Designing a minibinder against a Nocardia NERD domain-containing protein

This site on the Nocardia NERD domain-containing protein offers a binder few charged groups to pair with. It is made largely of small and aliphatic side chains and glycines, spread across helices, strands and loops. The chemical problem is to recognize such a surface specifically, when nonpolar groups depend on fit and backbone groups need well-aligned hydrogen-bond partners.

Target sequence: MVPQRRPHGHPRWTAINDSAFPHERSGLARIRRALPDVDPWKAWSNFSFATAHGVMYEVDLLITAPNGLYMIELKSWRGDIEVHGGTWVQTTDAGAVIEHADPLQLTTHKSSALARLLRAVGEDVYIRALVCLTNDSVRVVVPAPDRRYVVSVEELMNRLARPTHDARIRMTADRVARVGESLESVGIVPATTHLGGDW

Starting binder sequence: SRALARKMNRDVTALEAFYERRARIIRRAWREGRLDLAATLLELLRDAANGLLRILEALGFDRDPRVRHIYDRVLDIVAKVEELEREGR

Folding the sequences together gives this model.
Amino acid sequence: MVPQRRPHGHPRWTAINDSAFPHERSGLARIRRALPDVDPWKAWSNFSFATAHGVMYEVDLLITAPNGLYMIELKSWRGDIEVHGGTWVQTTDAGAVIEHADPLQLTTHKSSALARLLRAVGEDVYIRALVCLTNDSVRVVVPAPDRRYVVSVEELMNRLARPTHDARIRMTADRVARVGESLESVGIVPATTHLGGDW
Amino acid sequence: SRALARKMNRDVTALEAFYERRARIIRRAWREGRLDLAATLLELLRDAANGLLRILEALGFDRDPRVRHIYDRVLDIVAKVEELEREGR
Repeated sequence: MVPQRRPHGHPRWTAINDSAFPHERSGLARIRRALPDVDPWKAWSNFSFATAHGVMYEVDLLITAPNGLYMIELKSWRGDIEVHGGTWVQTTDAGAVIEHADPLQLTTHKSSALARLLRAVGEDVYIRALVCLTNDSVRVVVPAPDRRYVVSVEELMNRLARPTHDARIRMTADRVARVGESLESVGIVPATTHLGGDW
Repeated sequence: SRALARKMNRDVTALEAFYERRARIIRRAWREGRLDLAATLLELLRDAANGLLRILEALGFDRDPRVRHIYDRVLDIVAKVEELEREGR
């Protein structure tokens, strides 16, 4: 097998697919460069999984870190972000107003669904949901308590590195290995967000 | 409804890839004598395929000739899962 023009990799990072979007690729690359090359750090990016109800979820990033297992939704939004009644409203630099469905609520639903699948194959683990705003220029005006789950890349890495006394959530090398095996058992597949085609 | 058809097409394409990967894992579990794991994975696969079929039925894909082929692909997956279930006996 001829390798690609240059290695993409971090030895603890498994890219299940490449992101179709340049800004998402850039944000992922920043996080990948910051990922420690030591236990318990591992990451899986750009995959899909199926729920028992036939809903297919796409996951940007899943990371094992010293204090837990995290599912992270990446948004490369610019401008100002305000939360109104469960709708996230972006005012772009050009002044356009764009309404987004609540990305934290969606990620929380995805993380619960994945945790249920992992439990079905024997791995009882809690998955914490975060939204990572990868553009440092973005301003976020979000009422508490949700603001603490919305992070920059720097805040993300600092959050994940904090030690924990709670043995139920602490990631040991053995737990990380079991998480990886459980993901393989449930059969995560490449994300497919760009497929539309003729029908 | 073009956006909806594209989304369902993506979901069915993902289910097809999911079936192929899960079937391989189930067969490996059978060869290794891990029968409880294989049964769990098979149940999850069956439920996912039937779940997407019900979603498409609720959206009328079974009754609209322009998108019926998307529905038929999921019917094929359901049939493949039934074959896989028989293979395990």

The structures and the effects on binding described here are all computed, not measured.

The starting design is a helical minibinder of 89 residues. Its helix 1 follows the target from Val186 to Trp199 and also meets the strand residues Ala50 and Met56. Helix 2 lies against the target's Leu117, Ala120, Val121 and Ala52, and helix 3 joins helix 1 at the target's Trp199. Each variant is made from the best design so far, called the baseline, and ranked against it. All mutations are in the binder.

1. Asp11Glu, in helix 1, makes predicted affinity fall sharply. Asp11 rests against the target's Met56, but with glutamate the binder cannot be placed reliably on the target. The charge is unchanged and the side chain is only a methylene longer, which suggests that this position is sensitive to size or to where the carboxylate sits. The starting design remains the baseline.

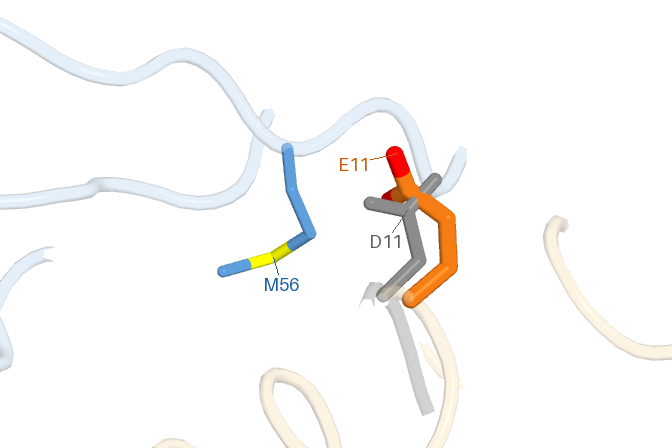
Asp11Glu beside the target's Met56, with the old side chain in gray, the new one in orange and target residues in blue. Dashes in these pictures mark polar contacts in a single prediction; a bond that most other predictions lack is treated as absent in the text.

2. Thr13Ile, in helix 1, comes out ahead in the prediction. Both residues lie against the target's Leu195, and elsewhere the binder's Leu41 gains a contact with the target's Ser185. Isoleucine keeps threonine's branched shape but replaces the hydroxyl with an ethyl group, probably a better partner for a leucine side chain. The mutation is carried forward.

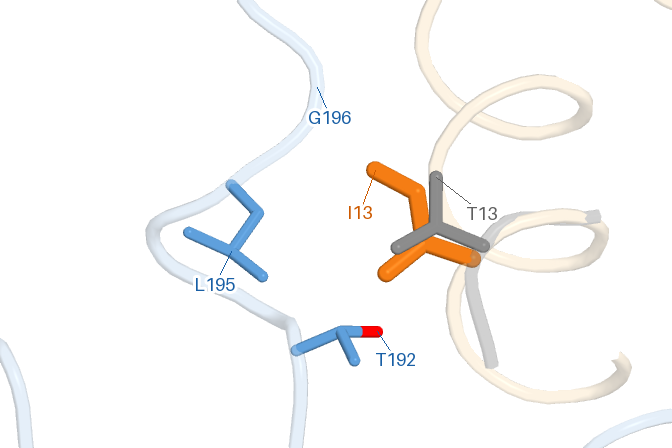
Thr13Ile with the target's Thr192, Leu195 and Gly196.

3. Asp11Val is predicted to destabilize the complex severely. Where aspartate sits against the target's Met56, valine leaves the binder without a dependable binding mode. A nonpolar residue might seem a natural neighbor for methionine, yet this one fails as glutamate does. The position may need aspartate's particular combination of shortness and polarity, although the Met56 contact alone does not explain why. Asp11 stays.

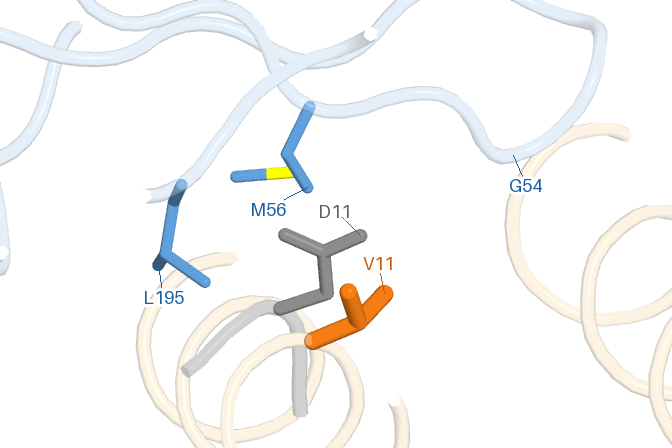
Asp11Val with the target's Gly54, Met56 and Leu195.

4. Gly51Asn, in helix 2, comes out far behind in the prediction. Gly51 just grazes the target's His53 and Gly54, where a loop runs into a strand, and the asparagine variant yields no trustworthy complex. Glycine is usually a poor helix former, but its lack of a side chain lets two backbones approach closely. Asparagine probably takes up room that this approach requires. The baseline keeps its glycine.

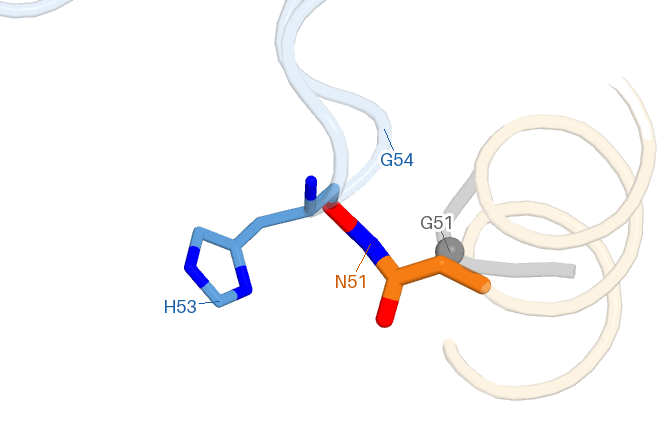
Gly51Asn opposite the target's His53 and Gly54.

5. With Leu41Phe, in helix 2, predicted affinity falls steeply. Leu41 touches Ser185 on a target helix, whereas the variant settles into no convincing position. Both side chains are hydrophobic, so shape is the likelier difficulty: a broad, rigid ring may not fit the space that leucine occupies. The mutation is dropped.

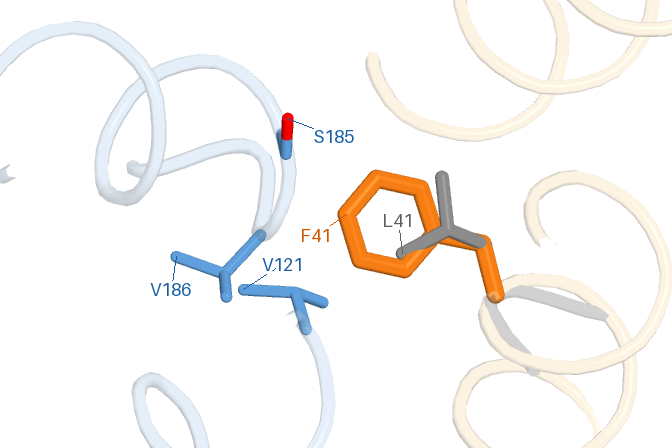
Leu41Phe, laid onto the earlier design's pose, with the target's Val121, Ser185 and Val186.

6. Asp47Glu, in helix 2, leaves predicted affinity about where it was. Either acid lies against the target's loop residue Ala52, and the contact between the binder's Leu41 and the target's Ser185 disappears at no evident cost. The same extension that is so damaging at position 11 is tolerated here, presumably because there is room for it. The baseline retains Asp47.

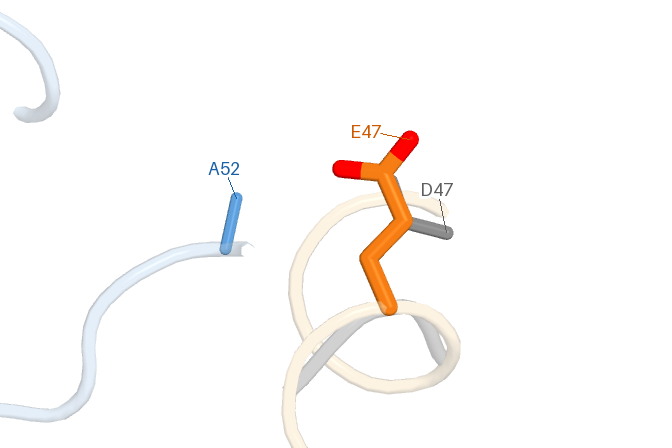
Asp47Glu next to the target's Ala52.

7. Ala5Tyr, near the start of helix 1, comes out level in the prediction. Ala5 sits against the target's Trp199, while tyrosine finds no lasting partner on the target. Trp199 also loses its contact with the binder's Asn9 and a backbone hydrogen bond with the binder's His69. Placing an aromatic ring near a tryptophan does not ensure stacking, and the contacts leave unexplained why these losses cost so little. Ala5 is kept.

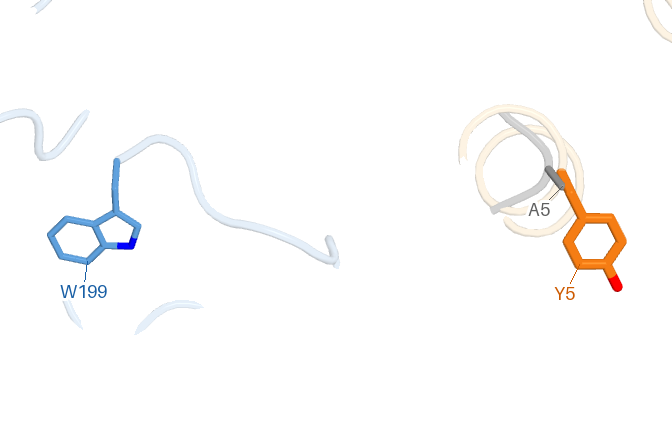
Ala5Tyr and the target's Trp199.

8. Leu52Met, in helix 2, is predicted to stabilize the complex. Leucine only brushes the target's His53, Gly54 and Met56, whereas methionine settles against Met56. The binder's Leu41 loses its contact with the target's Ser185. A longer, more flexible side chain plausibly reaches the target strand where the branched leucine stops short. Met52 joins Ile13 in the baseline.

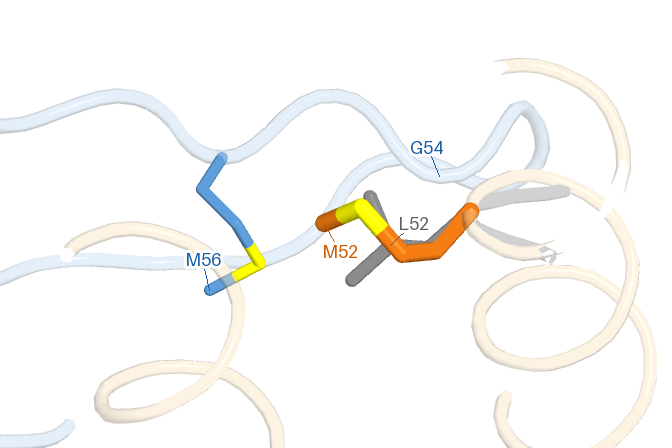
Leu52Met with the target's Gly54 and Met56.

9. Asn9Met, in helix 1, is expected neither to enhance nor to reduce affinity. Methionine lies against the target's Trp199 just as asparagine does. Making this side chain nonpolar brings no new partner, so the contact seems to depend little on polarity. The baseline is unchanged.

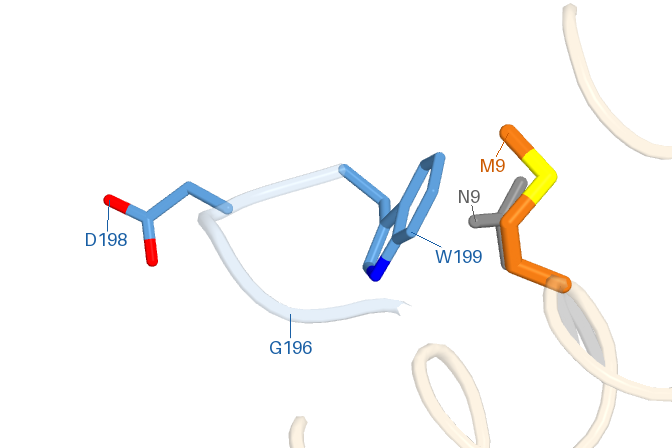
Asn9Met with the target's Gly196, Asp198 and Trp199.

10. Ile13Val makes predicted affinity fall. In the current baseline, Ile13 makes only light contact with the target's Thr192 and Leu195. Valine, a carbon shorter, holds no steady contact, and the binder's Arg10 also lets go of the target's Thr193. Valine and threonine are similar in size and both rank below isoleucine, which suggests that reach matters here and that removing the hydroxyl is not enough. Ile13 stays.

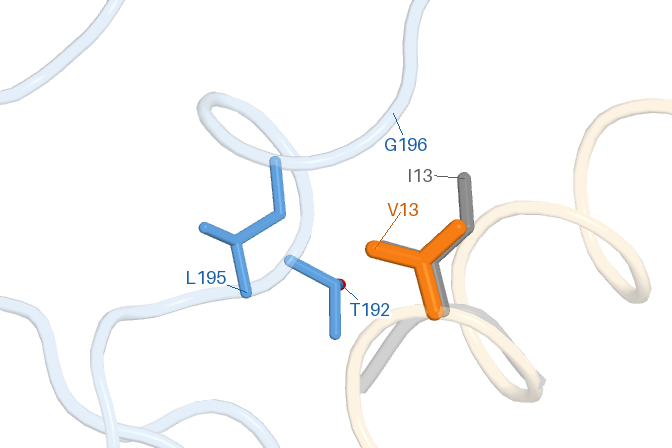
Ile13Val with the target's Thr192, Leu195 and Gly196.

11. Arg6Pro, in helix 1, is expected to reduce affinity. Arginine only skims the target's Trp199, while proline makes fuller contact with it, and the binder's Arg22 gains a hydrogen bond to the backbone of the target's Ser185. These gains do not account for the result. A likely cause lies within the binder, since proline lacks the amide hydrogen needed for helical hydrogen bonding and can distort a helix. The mutation is not kept.

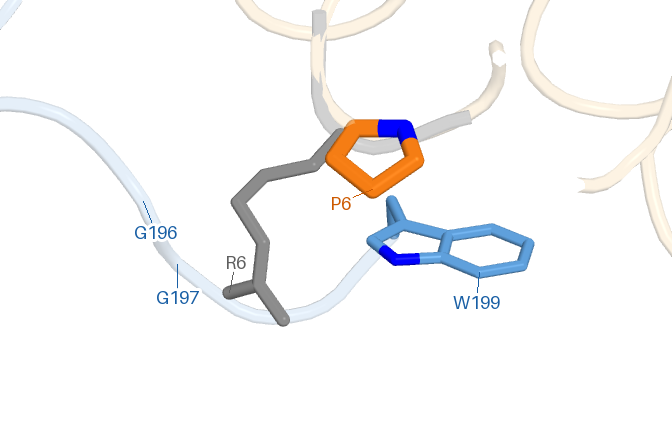
Arg6Pro with the target's Gly196, Gly197 and Trp199.

12. With Phe18Val, in helix 1, predicted affinity rises sharply. Phenylalanine contacts the target's Ala50 and Gly187, and valine keeps Ala50 while exchanging Gly187 for Val189. Elsewhere the binder's Met52 gains the target's Gly54, and the binder's Arg21 gives up Val189. The ring may be too bulky for this spot between strand and loop, so that a compact aliphatic group lets the surfaces fit more closely. Val18 enters the baseline alongside Ile13 and Met52.

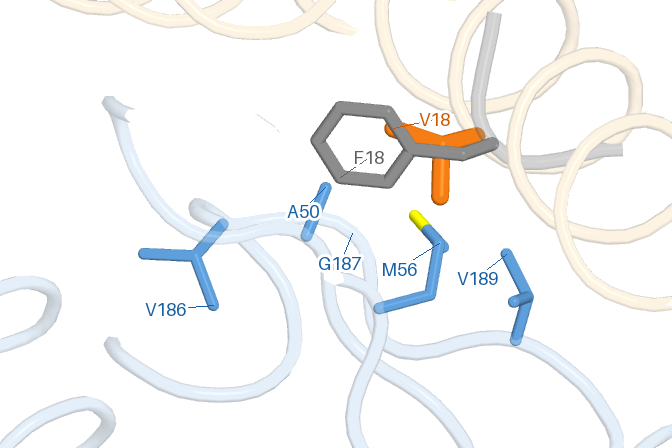
Phe18Val among the target's Ala50, Met56, Val186, Gly187 and Val189.

13. Arg6His makes no appreciable difference to predicted affinity. In this baseline Arg6 lies against the target's Gly196 and Trp199, while histidine makes only glancing contact with those residues and Gly197. The binder's Met52 and Ile55 also lose their respective contacts with the target's Gly54 and Val55. Tolerance of histidine supports the inference that proline's penalty comes from its backbone effects more than from the loss of arginine. Arg6 remains.

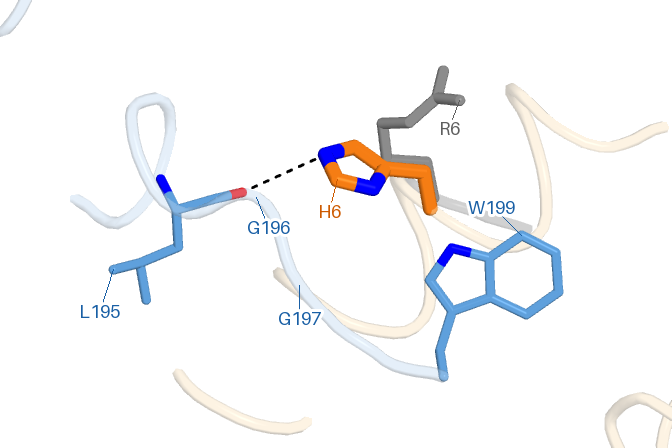
Arg6His with the target's Leu195, Gly196, Gly197 and Trp199.

14. Ala48Ser, in helix 2, roughly ties with the baseline in the prediction. Alanine lightly touches the target's Ala50, Thr51, Ala52 and Gly54, and serine forms a hydrogen bond to the backbone of Thr51. That bond may only repay the cost of stripping water from the hydroxyl and of giving up alanine's strong helix preference. Ala48 is retained.

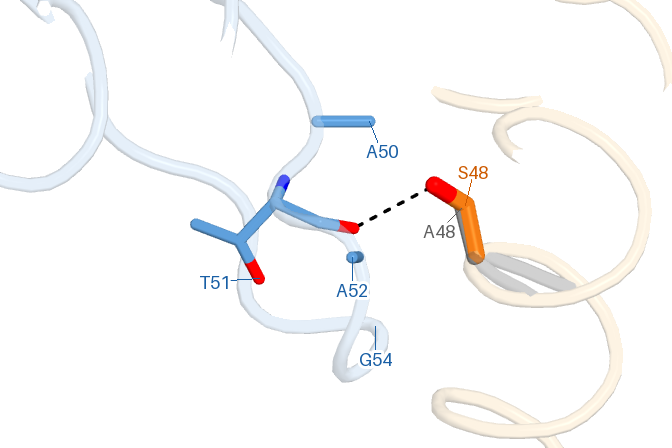
Ala48Ser with the target's Ala50, Thr51, Ala52 and Gly54.

15. Arg22Met, in helix 1, is predicted to destabilize the complex greatly. Arg22 both rests on the target's Val186 and donates a hydrogen bond to its backbone, and with methionine no credible bound arrangement emerges. Methionine can mimic arginine's aliphatic stem but has neither its charge nor its hydrogen-bond donors. The guanidinium group therefore seems to help anchor the binder, and Arg22 stays.

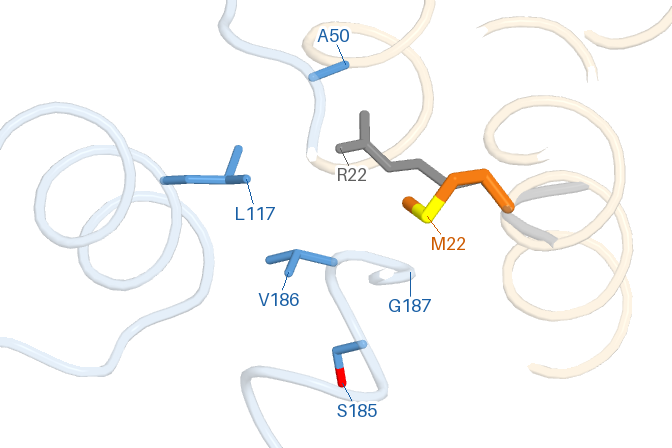
Arg22Met, laid onto the earlier design's pose, with the target's Ala50, Leu117, Ser185, Val186 and Gly187.

16. Leu15Phe, in helix 1, holds predicted affinity steady. Leucine contacts the target's Met56, and phenylalanine reaches Ala50 as well. Meanwhile the binder's Asp47 parts from the target's Ala52, and the binder's Ile55 from the target's Gly54. The ring is accommodated, but what it adds on helix 1 may be offset on helix 2. The baseline keeps Leu15.

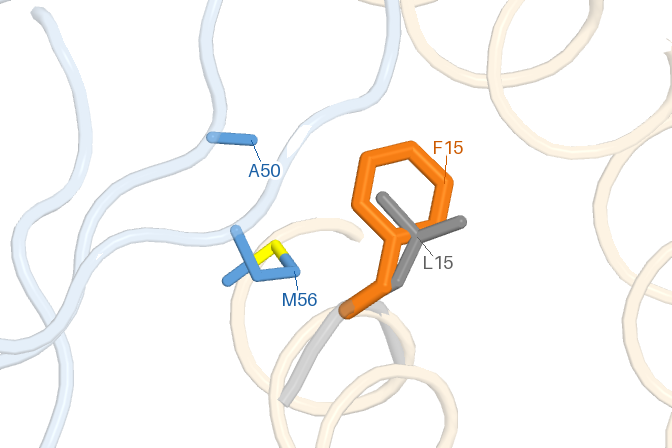
Leu15Phe with the target's Ala50 and Met56.

17. Arg28Lys, late in helix 1, has essentially no predicted effect on the stability of the complex. Arginine makes marginal contact with the target's Glu184, and lysine has no persistent target contact. Although the opposite charges suggest a salt bridge, this pairing appears to contribute little. The mutation is not carried forward.

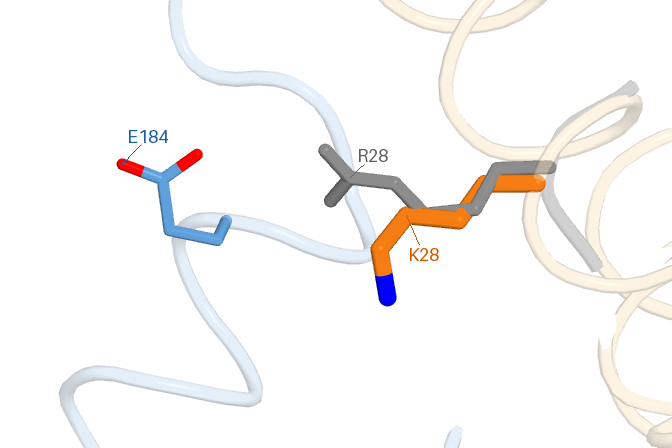
Arg28Lys and the target's Glu184.

18. Met52Arg comes out about even in the prediction. Methionine lies against the target's Gly54 and Met56, whereas arginine hydrogen-bonds to the Gly54 backbone. The binder's Leu41 regains the target's Ser185, and the binder's Ile55 loses Gly54. Two long, flexible side chains thus engage the same strand by different chemistry, consistent with reach being what leucine lacks. Met52 remains.

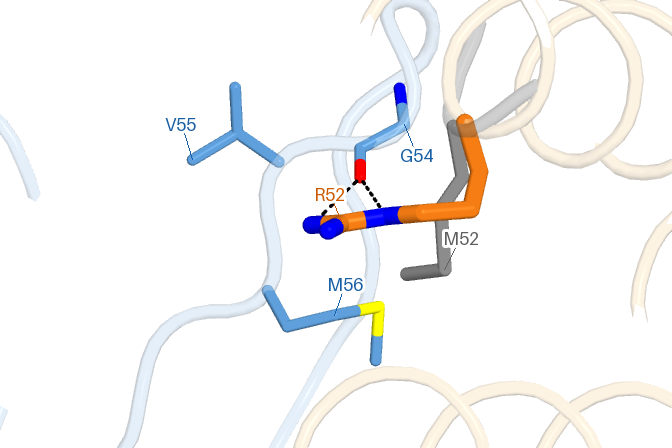
Met52Arg with the target's Gly54, Val55 and Met56.

The best design in the series is variant 12, which carries Thr13Ile, Phe18Val and Leu52Met. Its interface is modelled with confidence, and its predicted affinity is far above that of the starting design.

Final binder sequence: SRALARKMNRDVIALEAVYERRARIIRRAWREGRLDLAATLLELLRDAANGMLRILEALGFDRDPRVRHIYDRVLDIVAKVEELEREGR

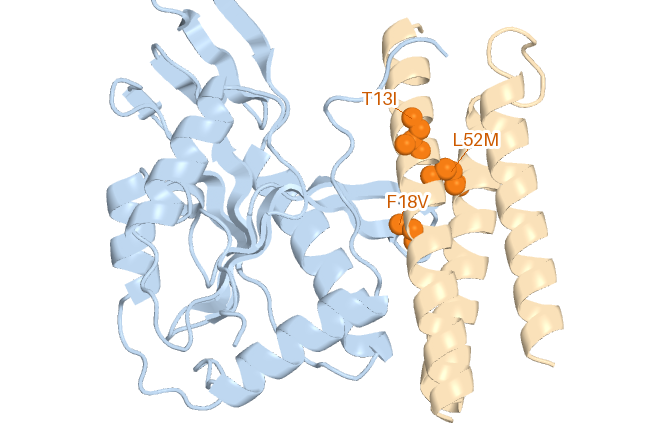
The whole final complex, with the target in pale blue, the binder in pale orange and the side chains that differ from the start as orange spheres.

Against this target, the predictions favor side chains closely matched in size to the surface they face. Binder position 18 does better with compact valine than with phenylalanine, fitting against the target's Ala50 and Val189. Position 13 favors isoleucine, which reaches toward the target's Leu195. Position 52 favors a long, flexible residue at the target strand from Gly54 to Met56, with methionine and arginine about equal. The binder's Leu37, Thr40 and Leu44 cover the target helix from Leu117 to Val121, and its Arg10 lies along the target loop from Thr192 to Gly196, though no variant tests these positions.

The predictions also favor keeping the binder's Arg22 with its hydrogen bond to the target's Val186 backbone, Asp11 beside the target's Met56, Gly51 opposite the target's His53 and Gly54, and Leu41 near the target's Ser185. Every replacement tried at these positions costs the binder a reliable modelled pose. The changes to avoid are added bulk at 41 or 51, glutamate or valine at 11, loss of the arginine at 22, and proline at 6. Positions 5, 9, 15, 28, 47 and 48 tolerate the mutations tried without predicted gain, so an added ring or hydrogen bond is not in itself a reason to expect higher affinity.